# Editing a minibinder against ClpS

The binder covers a helix and a neighbouring strand of ClpS, the ATP-dependent Clp protease adaptor, from an Ignavibacteriota bacterium.

Target sequence: MTHVPLQKPKQYEQTDTDVLIEQPARVILFNDEIHSFDEVLGQILKATGCDTSKAETLTWEVHTSGKAMVFEGQMDNCLTVSHILEEIALNTQIEV

Starting binder, 64 residues: QEEDFEDRAIARQLEKALLRAIEEGNARLARQLMRVYERRFGPRMTDERTYRKIKRALRALLRR

Computed backbone of the complex, before any changes:
């Protein structure tokens, strides 16, 4: 008796859309001496859409540790997040 | 449409990120960013000179 049924072969025509999707990338936000806690918090909220509690944790981490990973996902999304953060001259970098 | 505005913003951010990665010697990041750049924006780039400059700089970095 078979223990596990065979899974269906791949679907018709459907290569997984975006089979070329890159591995998840990360957006790192760096501390600076210019922006207030509230400015950084607000921009993290705007860029990532996370809840306020998460944004506060990330803002504190940036301040205390010098940097924080504030977003992880597809490269296109990381570029958008990085762009929004940099609209007020925060410093970011994308890691892979 | 709205995607067109996002595409221009993303393209500029991508060019900035590429130049930073190359300047910092981060070959792995630069390669991945360049793959996205060429795949998504290659034939539609508005500034061929910037594109060629980035490609040349990346090629030099990857040779090291």
């Amino acid at each position: 008796m078979t223990h596990v049924p065979l899974q269906k072969p791949k679907q018709y025509e459907q290569t997984d859309t975006d089979v070329l999707i890159e591995q998840p990338a990360r957006v790192i936000l760096f501390n600076d001496e210019i922006h207030s806690f509230d400015e950084v918090l607000g921009q993290i909220l705007k860029a990532t859409g996370c809840d306020t509690s998460k944004a506060e944790t990330l803002t504190w981490e940036v301040h205390t540790s010098g940097k924080a990973m504030v977003f992880e996902g597809q490269m296109d999304n990381c570029l958008t997040v990085s762009h929004i953060l940099e609209e007020i001259a925060l410093n970011t970098q994308i890691e892979v | 449409q709205e995607e067109d505005f996002e595409d221009r913003a993303i393209a500029r951010q991508l060019e900035k990120a590429l130049l930073r990665a190359i300047e910092e010697g981060n070959a792995r990041l630069a390669r991945q960013l360049m793959r996205v750049y060429e795949r998504r924006f290659g034939p539609r780039m508005t500034d061929e000179r910037t594109y060629r400059k980035i490609k040349r700089a990346l090629r030099a970095l990857l040779r090291r």

The target's helix offers greasy M75 and L79 beside polar D76, S82, H83 and E86, while its strand runs from T92 to I94, with V96 just beyond. The binder's first two helices rest on this surface. All structures and outcomes here are computed, not measured.

Each design is compared with the parent, the best design so far. Residues belong to the binder unless assigned to the target.

## I10Y+Q13M+L29F

Q: Is I10Y+Q13M+L29F harmful or helpful?

A: Very harmful, the prediction suggests, and no reliable complex emerges. In the parent, I10 touches target L79, Q13 hydrogen-bonds to target S82 and E86, and L29 meets target I94 and V96. Methionine gives up glutamine's amide and the rings add bulk, but these possible causes cannot be separated.

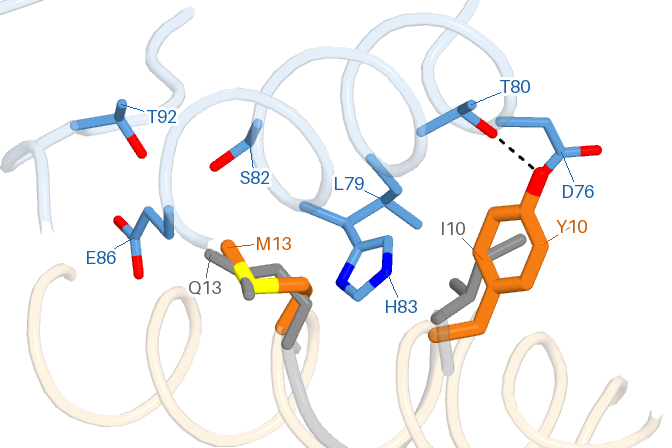
Q13M and I10Y near target L79, S82, H83 and E86, with old side chains gray, new ones orange and target residues blue. Here and below, any dashes link polar atoms that lie close in one sampled model; the discussion ignores those that don't recur across predictions.

## L29D+Q32H+V36W

Q: By your best estimate, does L29D+Q32H+V36W strengthen, weaken or preserve binding?

A: Strengthens it, by this computed estimate. Positions 29 and 32 still touch target V96, though 29 loses target I94, which A17 picks up. E24 loses its hydrogen bond to target Q93. Tryptophan may cover target M75 better than valine does, but no edit is isolated. This becomes the parent.

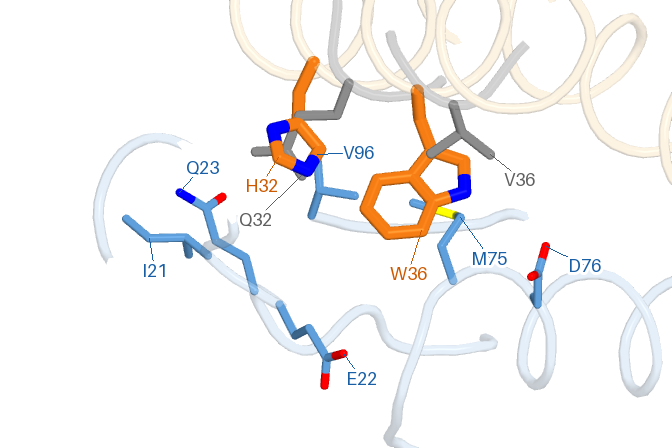
Q32H and V36W near target I21, M75 and D76.

## R39Y+R40L

Q: Is R39Y+R40L neutral as far as binding goes?

A: No, it is predicted to be highly detrimental. R40 forms a salt bridge with target D76, whereas uncharged leucine only grazes target L6 and L79. Position 39, previously without a steady partner, meets target Y12, and the binder shifts. The lost charge pair is a plausible cause.

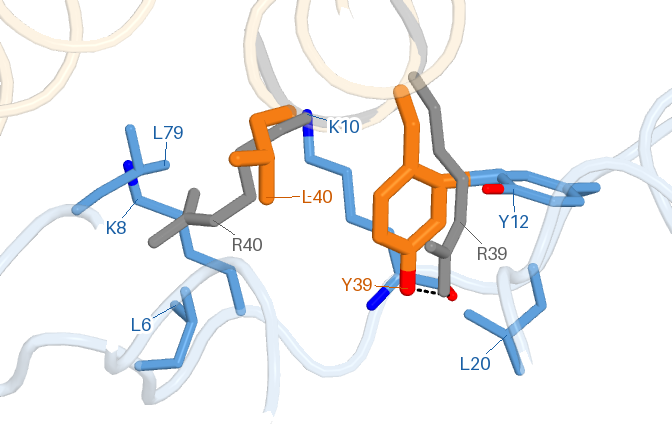
R39Y and R40L near target L6, Y12 and L79.

## L14Y+D29S

Q: Does L14Y+D29S bring stronger binding than the parent's?

A: No, modelled binding weakens sharply, with no dependable placement. The parent's L14 lies against target L79 and its D29 against target V96. Tyrosine may crowd a spot suited to leucine, though serine could share the blame.

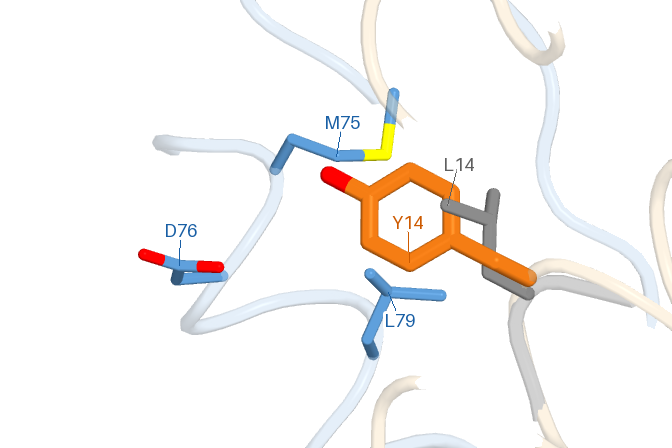
L14Y beside target M75, D76 and L79.

## A17F+H32Q

Q: Verdict on A17F+H32Q?

A: Beneficial, as predicted binding goes. On the first helix, A17 reaches only target I94, while phenylalanine spans target L79, S82, T92, Q93 and I94. The ring plausibly fills space between the target's helix and strand, though the accompanying edit may contribute. The restored Q32 keeps target V96, and R20 gains a hydrogen bond to target Q93. This becomes the parent.

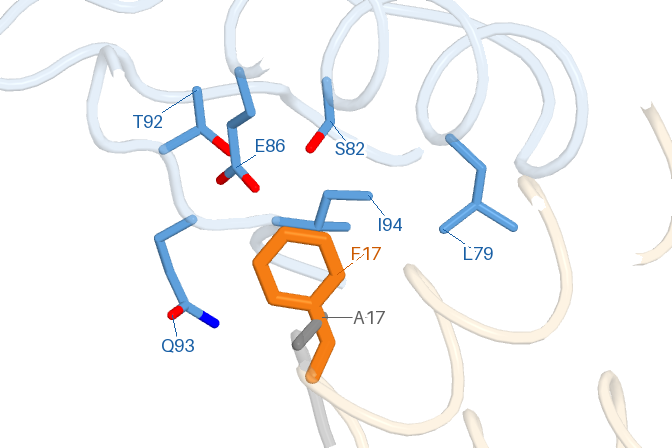
A17F among target L79, S82, T92, Q93 and I94.

## A60R

Q: Is the A60R variant a stronger or weaker binder than the parent?

A: Neither, it is predicted to be about on par. Neither side chain at this third-helix position steadily touches the target, which probably explains the indifference. The parent stays.

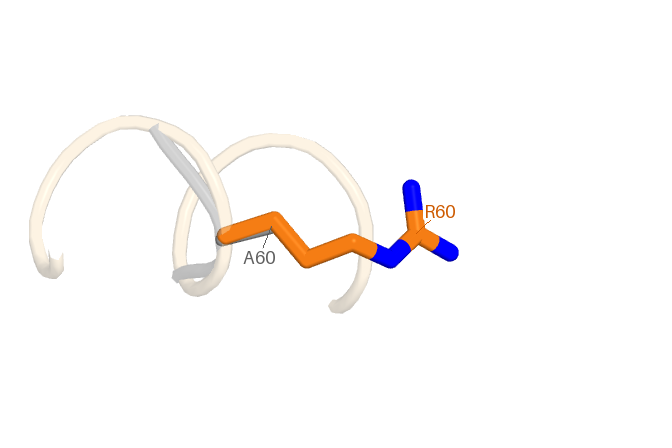
A60R, with no target residue close enough to draw.

## D29L

Q: Is D29L harmful or helpful?

A: Helpful, the modelling suggests. Both residues meet target V96 from the second helix, but leucine offers that greasy side chain hydrocarbon instead of charge, a likely advantage. Meanwhile Q13 trades its hydrogen bond to target S82 for simple packing. L29D thus appears to have been a passenger in the earlier gain. This becomes the parent.

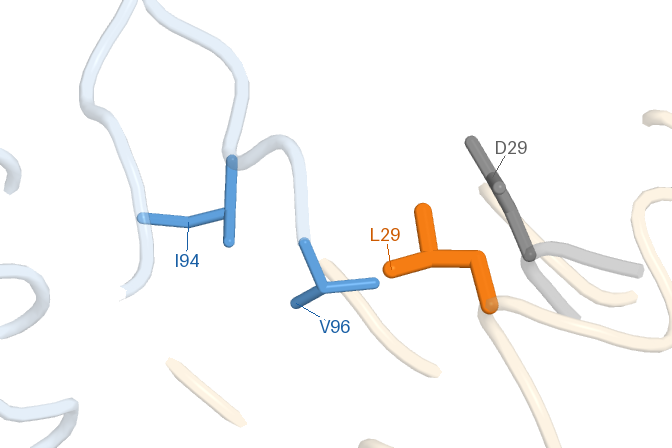
D29L beside target I94 and V96.

## Q13D+R40K

Q: What is your best estimate for Q13D+R40K?

A: It greatly weakens predicted binding, leaving no trustworthy complex. Q13 lies against target L79, S82 and H83 and hydrogen-bonds to target E86, which aspartate could repel. Lysine keeps the positive charge facing target D76 but lacks arginine's broad tip. Either edit could matter.

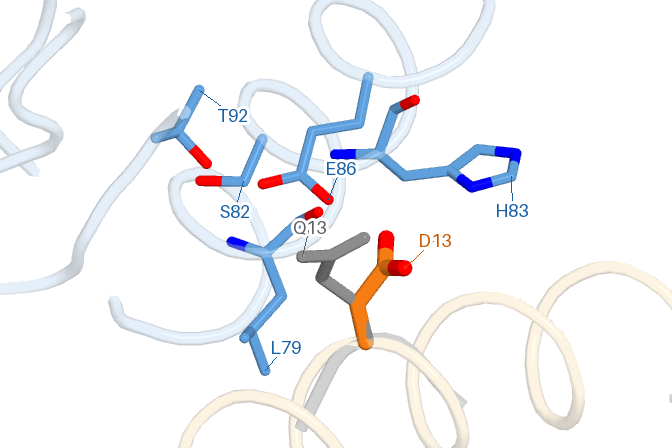
Q13D near target L79, S82, H83 and E86.

## T50A

Q: Is T50A a neutral change?

A: No, it is computed to be detrimental. This third-helix position has no steady target partner before or after, so contacts leave the loss unexplained.

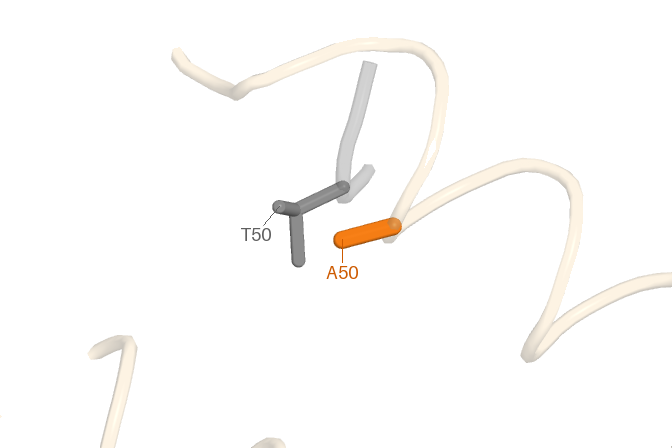
T50A, with no target residue within drawing range.

## E24Q

Q: Does E24Q bring stronger binding?

A: No, predicted binding roughly matches the parent's. Glutamate and glutamine both merely brush target Q93, so this charge seems dispensable. R20 gains a salt bridge with target E86 without evident benefit, and the edit is not kept.

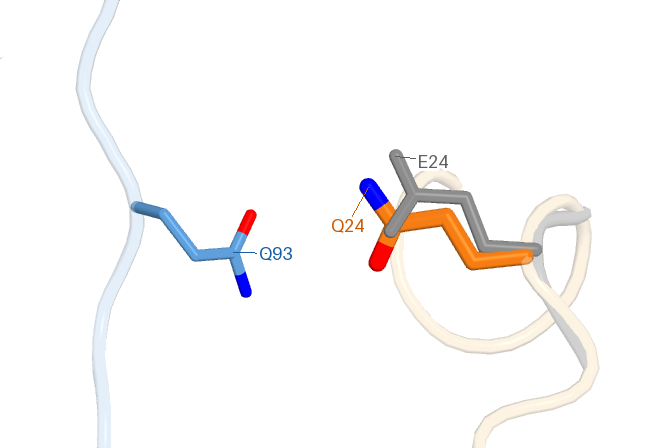
E24Q beside target Q93.

## L14E+F17Y+R35Y

Q: Verdict on L14E+F17Y+R35Y?

A: Severely detrimental in the prediction, which finds no convincing placement. Glutamate puts charge where L14 meets greasy target L79, and tyrosine adds a hydroxyl to the closely surrounded F17 ring. Both could be costly. R35 only skims target D16 and T17, but its replacement cannot be cleared.

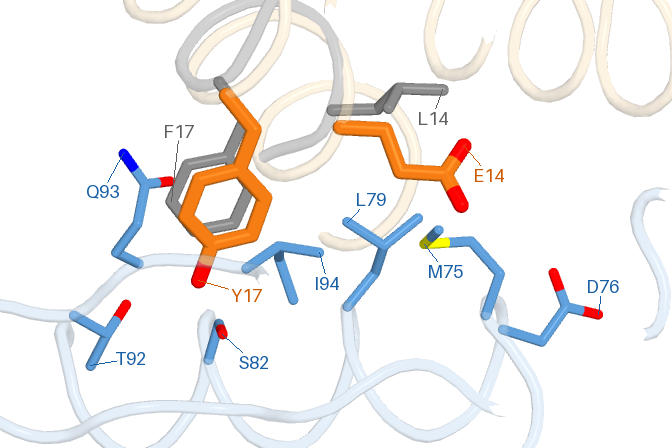
F17Y and L14E near target M75, L79, S82 and I94.

## N26D+W36V+T46G

Q: Is the N26D+W36V+T46G variant stronger or weaker?

A: Weaker, as modelled. In this parent, W36 spreads across target I21, M75, D76 and L79, of which valine retains only M75. Smaller coverage is a likely cause, although the two loop edits, neither in steady target contact, could affect the fold.

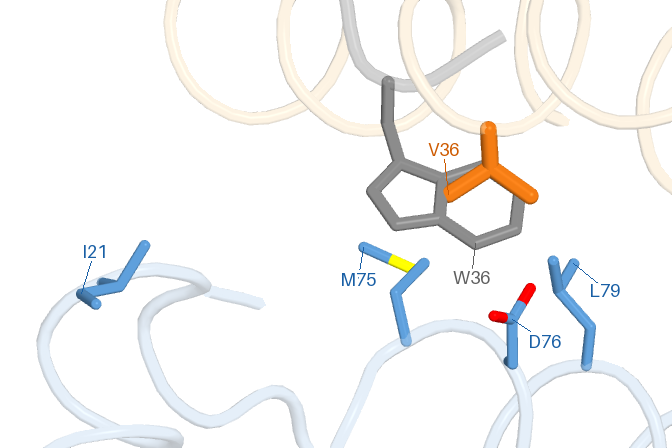
W36V near target I21, M75, D76 and L79.

## D7A+K16R

Q: Is D7A+K16R harmful or helpful?

A: Very harmful, according to the prediction. Position 7 has no steady target partner either way, and arginine preserves K16's salt bridge with target E86. The binder shifts, but the contacts do not reveal why.

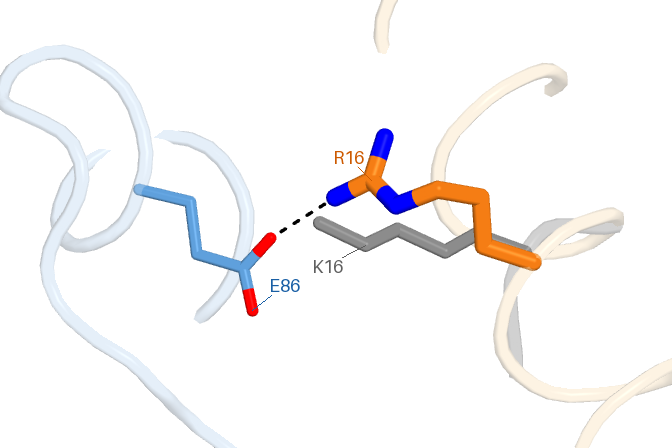
K16R beside target E86.

## E24Q+F41L

Q: What is your best estimate for E24Q+F41L?

A: It weakens binding greatly, by this computed estimate. Position 24 loses its faint touch on target Q93, while 41 has no steady target contact before or after. Since E24Q alone is neutral, suspicion falls on F41L, perhaps because the ring supports the binder's own fold.

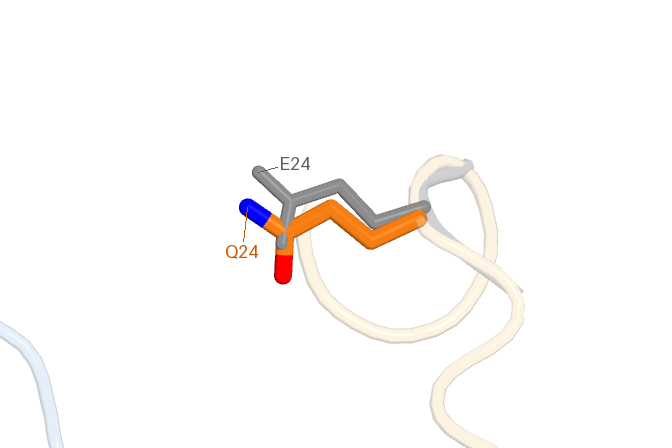
E24Q, with no target residue near enough to show.

## W36V+D47N

Q: Is W36V+D47N neutral for binding?

A: No, it is predicted to be detrimental. Valine again keeps only target M75, and new contacts from R28 to target V96 and L29 to target I94 do not compensate. Loop position 47 stays without a steady partner. Two losses sharing W36V support tryptophan here, though neither isolates it.

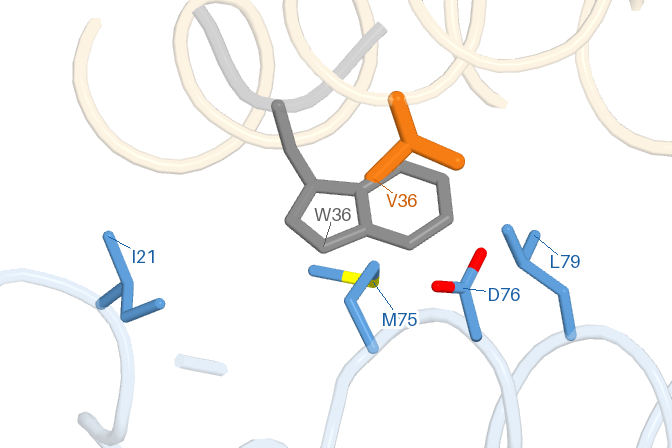
W36V beside target I21, M75, D76 and L79.

## K16R

Q: Does K16R alone bring stronger binding?

A: No, predicted binding weakens drastically. The salt bridge with target E86 survives, so contacts offer no explanation. This seemingly conservative edit is enough to account for the loss with D7A+K16R.

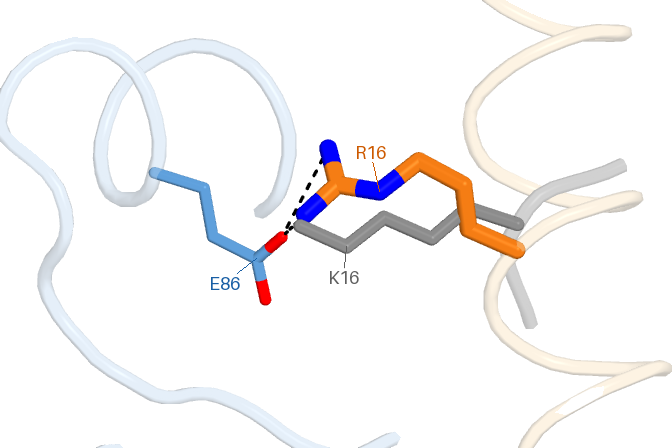
K16R facing target E86.

## L33I

Q: Verdict on L33I?

A: Highly detrimental, as computed, with no reliable bound position. L33 rests against target M75. Isoleucine is equally greasy but branches nearer the backbone, which may spoil that fit or unsettle the second helix.

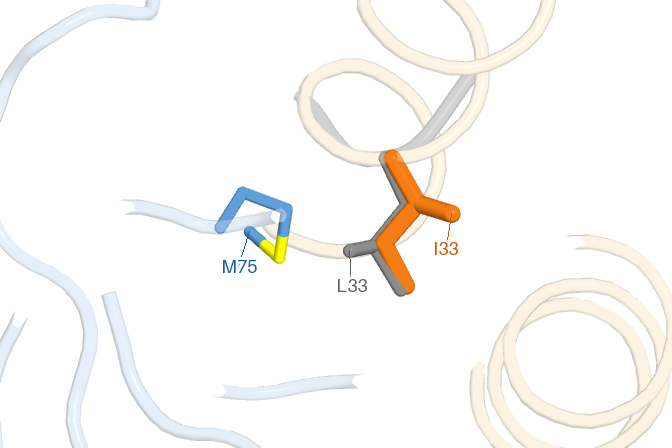
L33I beside target M75.

## What this target wants

The best design is the parent established by D29L. It differs from the start only by A17F+V36W, and its confidently modelled interface is predicted to bind far better.

Final binder: QEEDFEDRAIARQLEKFLLRAIEEGNARLARQLMRWYERRFGPRMTDERTYRKIKRALRALLRR

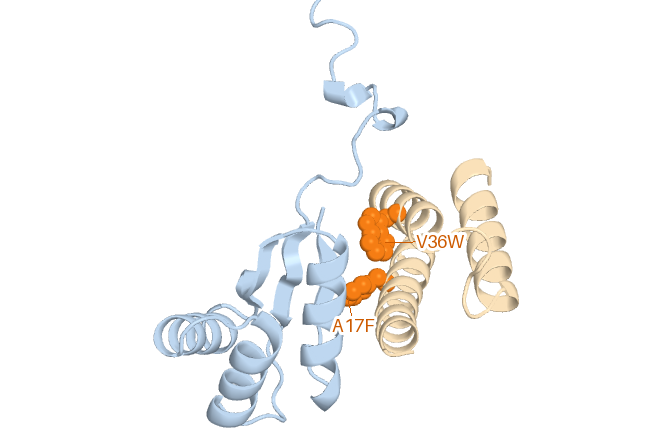
The final complex, with the target pale blue, the binder pale orange and side chains that differ from the start as orange spheres.

The predictions favor large aromatics at two positions, though neither is tested alone: F17 between target L79 and I94, and W36 across target I21, M75, D76 and L79. Around them they favor aliphatic side chains, with I10 and L14 on target L79, L29 on target V96 and L33 on target M75.

Polar partners complete the favored interface. Q13 and K16 engage target E86, R20 hydrogen-bonds to the backbone of target T92, and R40 pairs with target D76. Positions 24 and 60 tolerate the edits tried.

The predictions argue against charge at greasy contacts, shrinking W36 and assuming that similar residues are interchangeable, as K16R and L33I show. They also favor keeping T50 and probably F41, although neither steadily touches the target.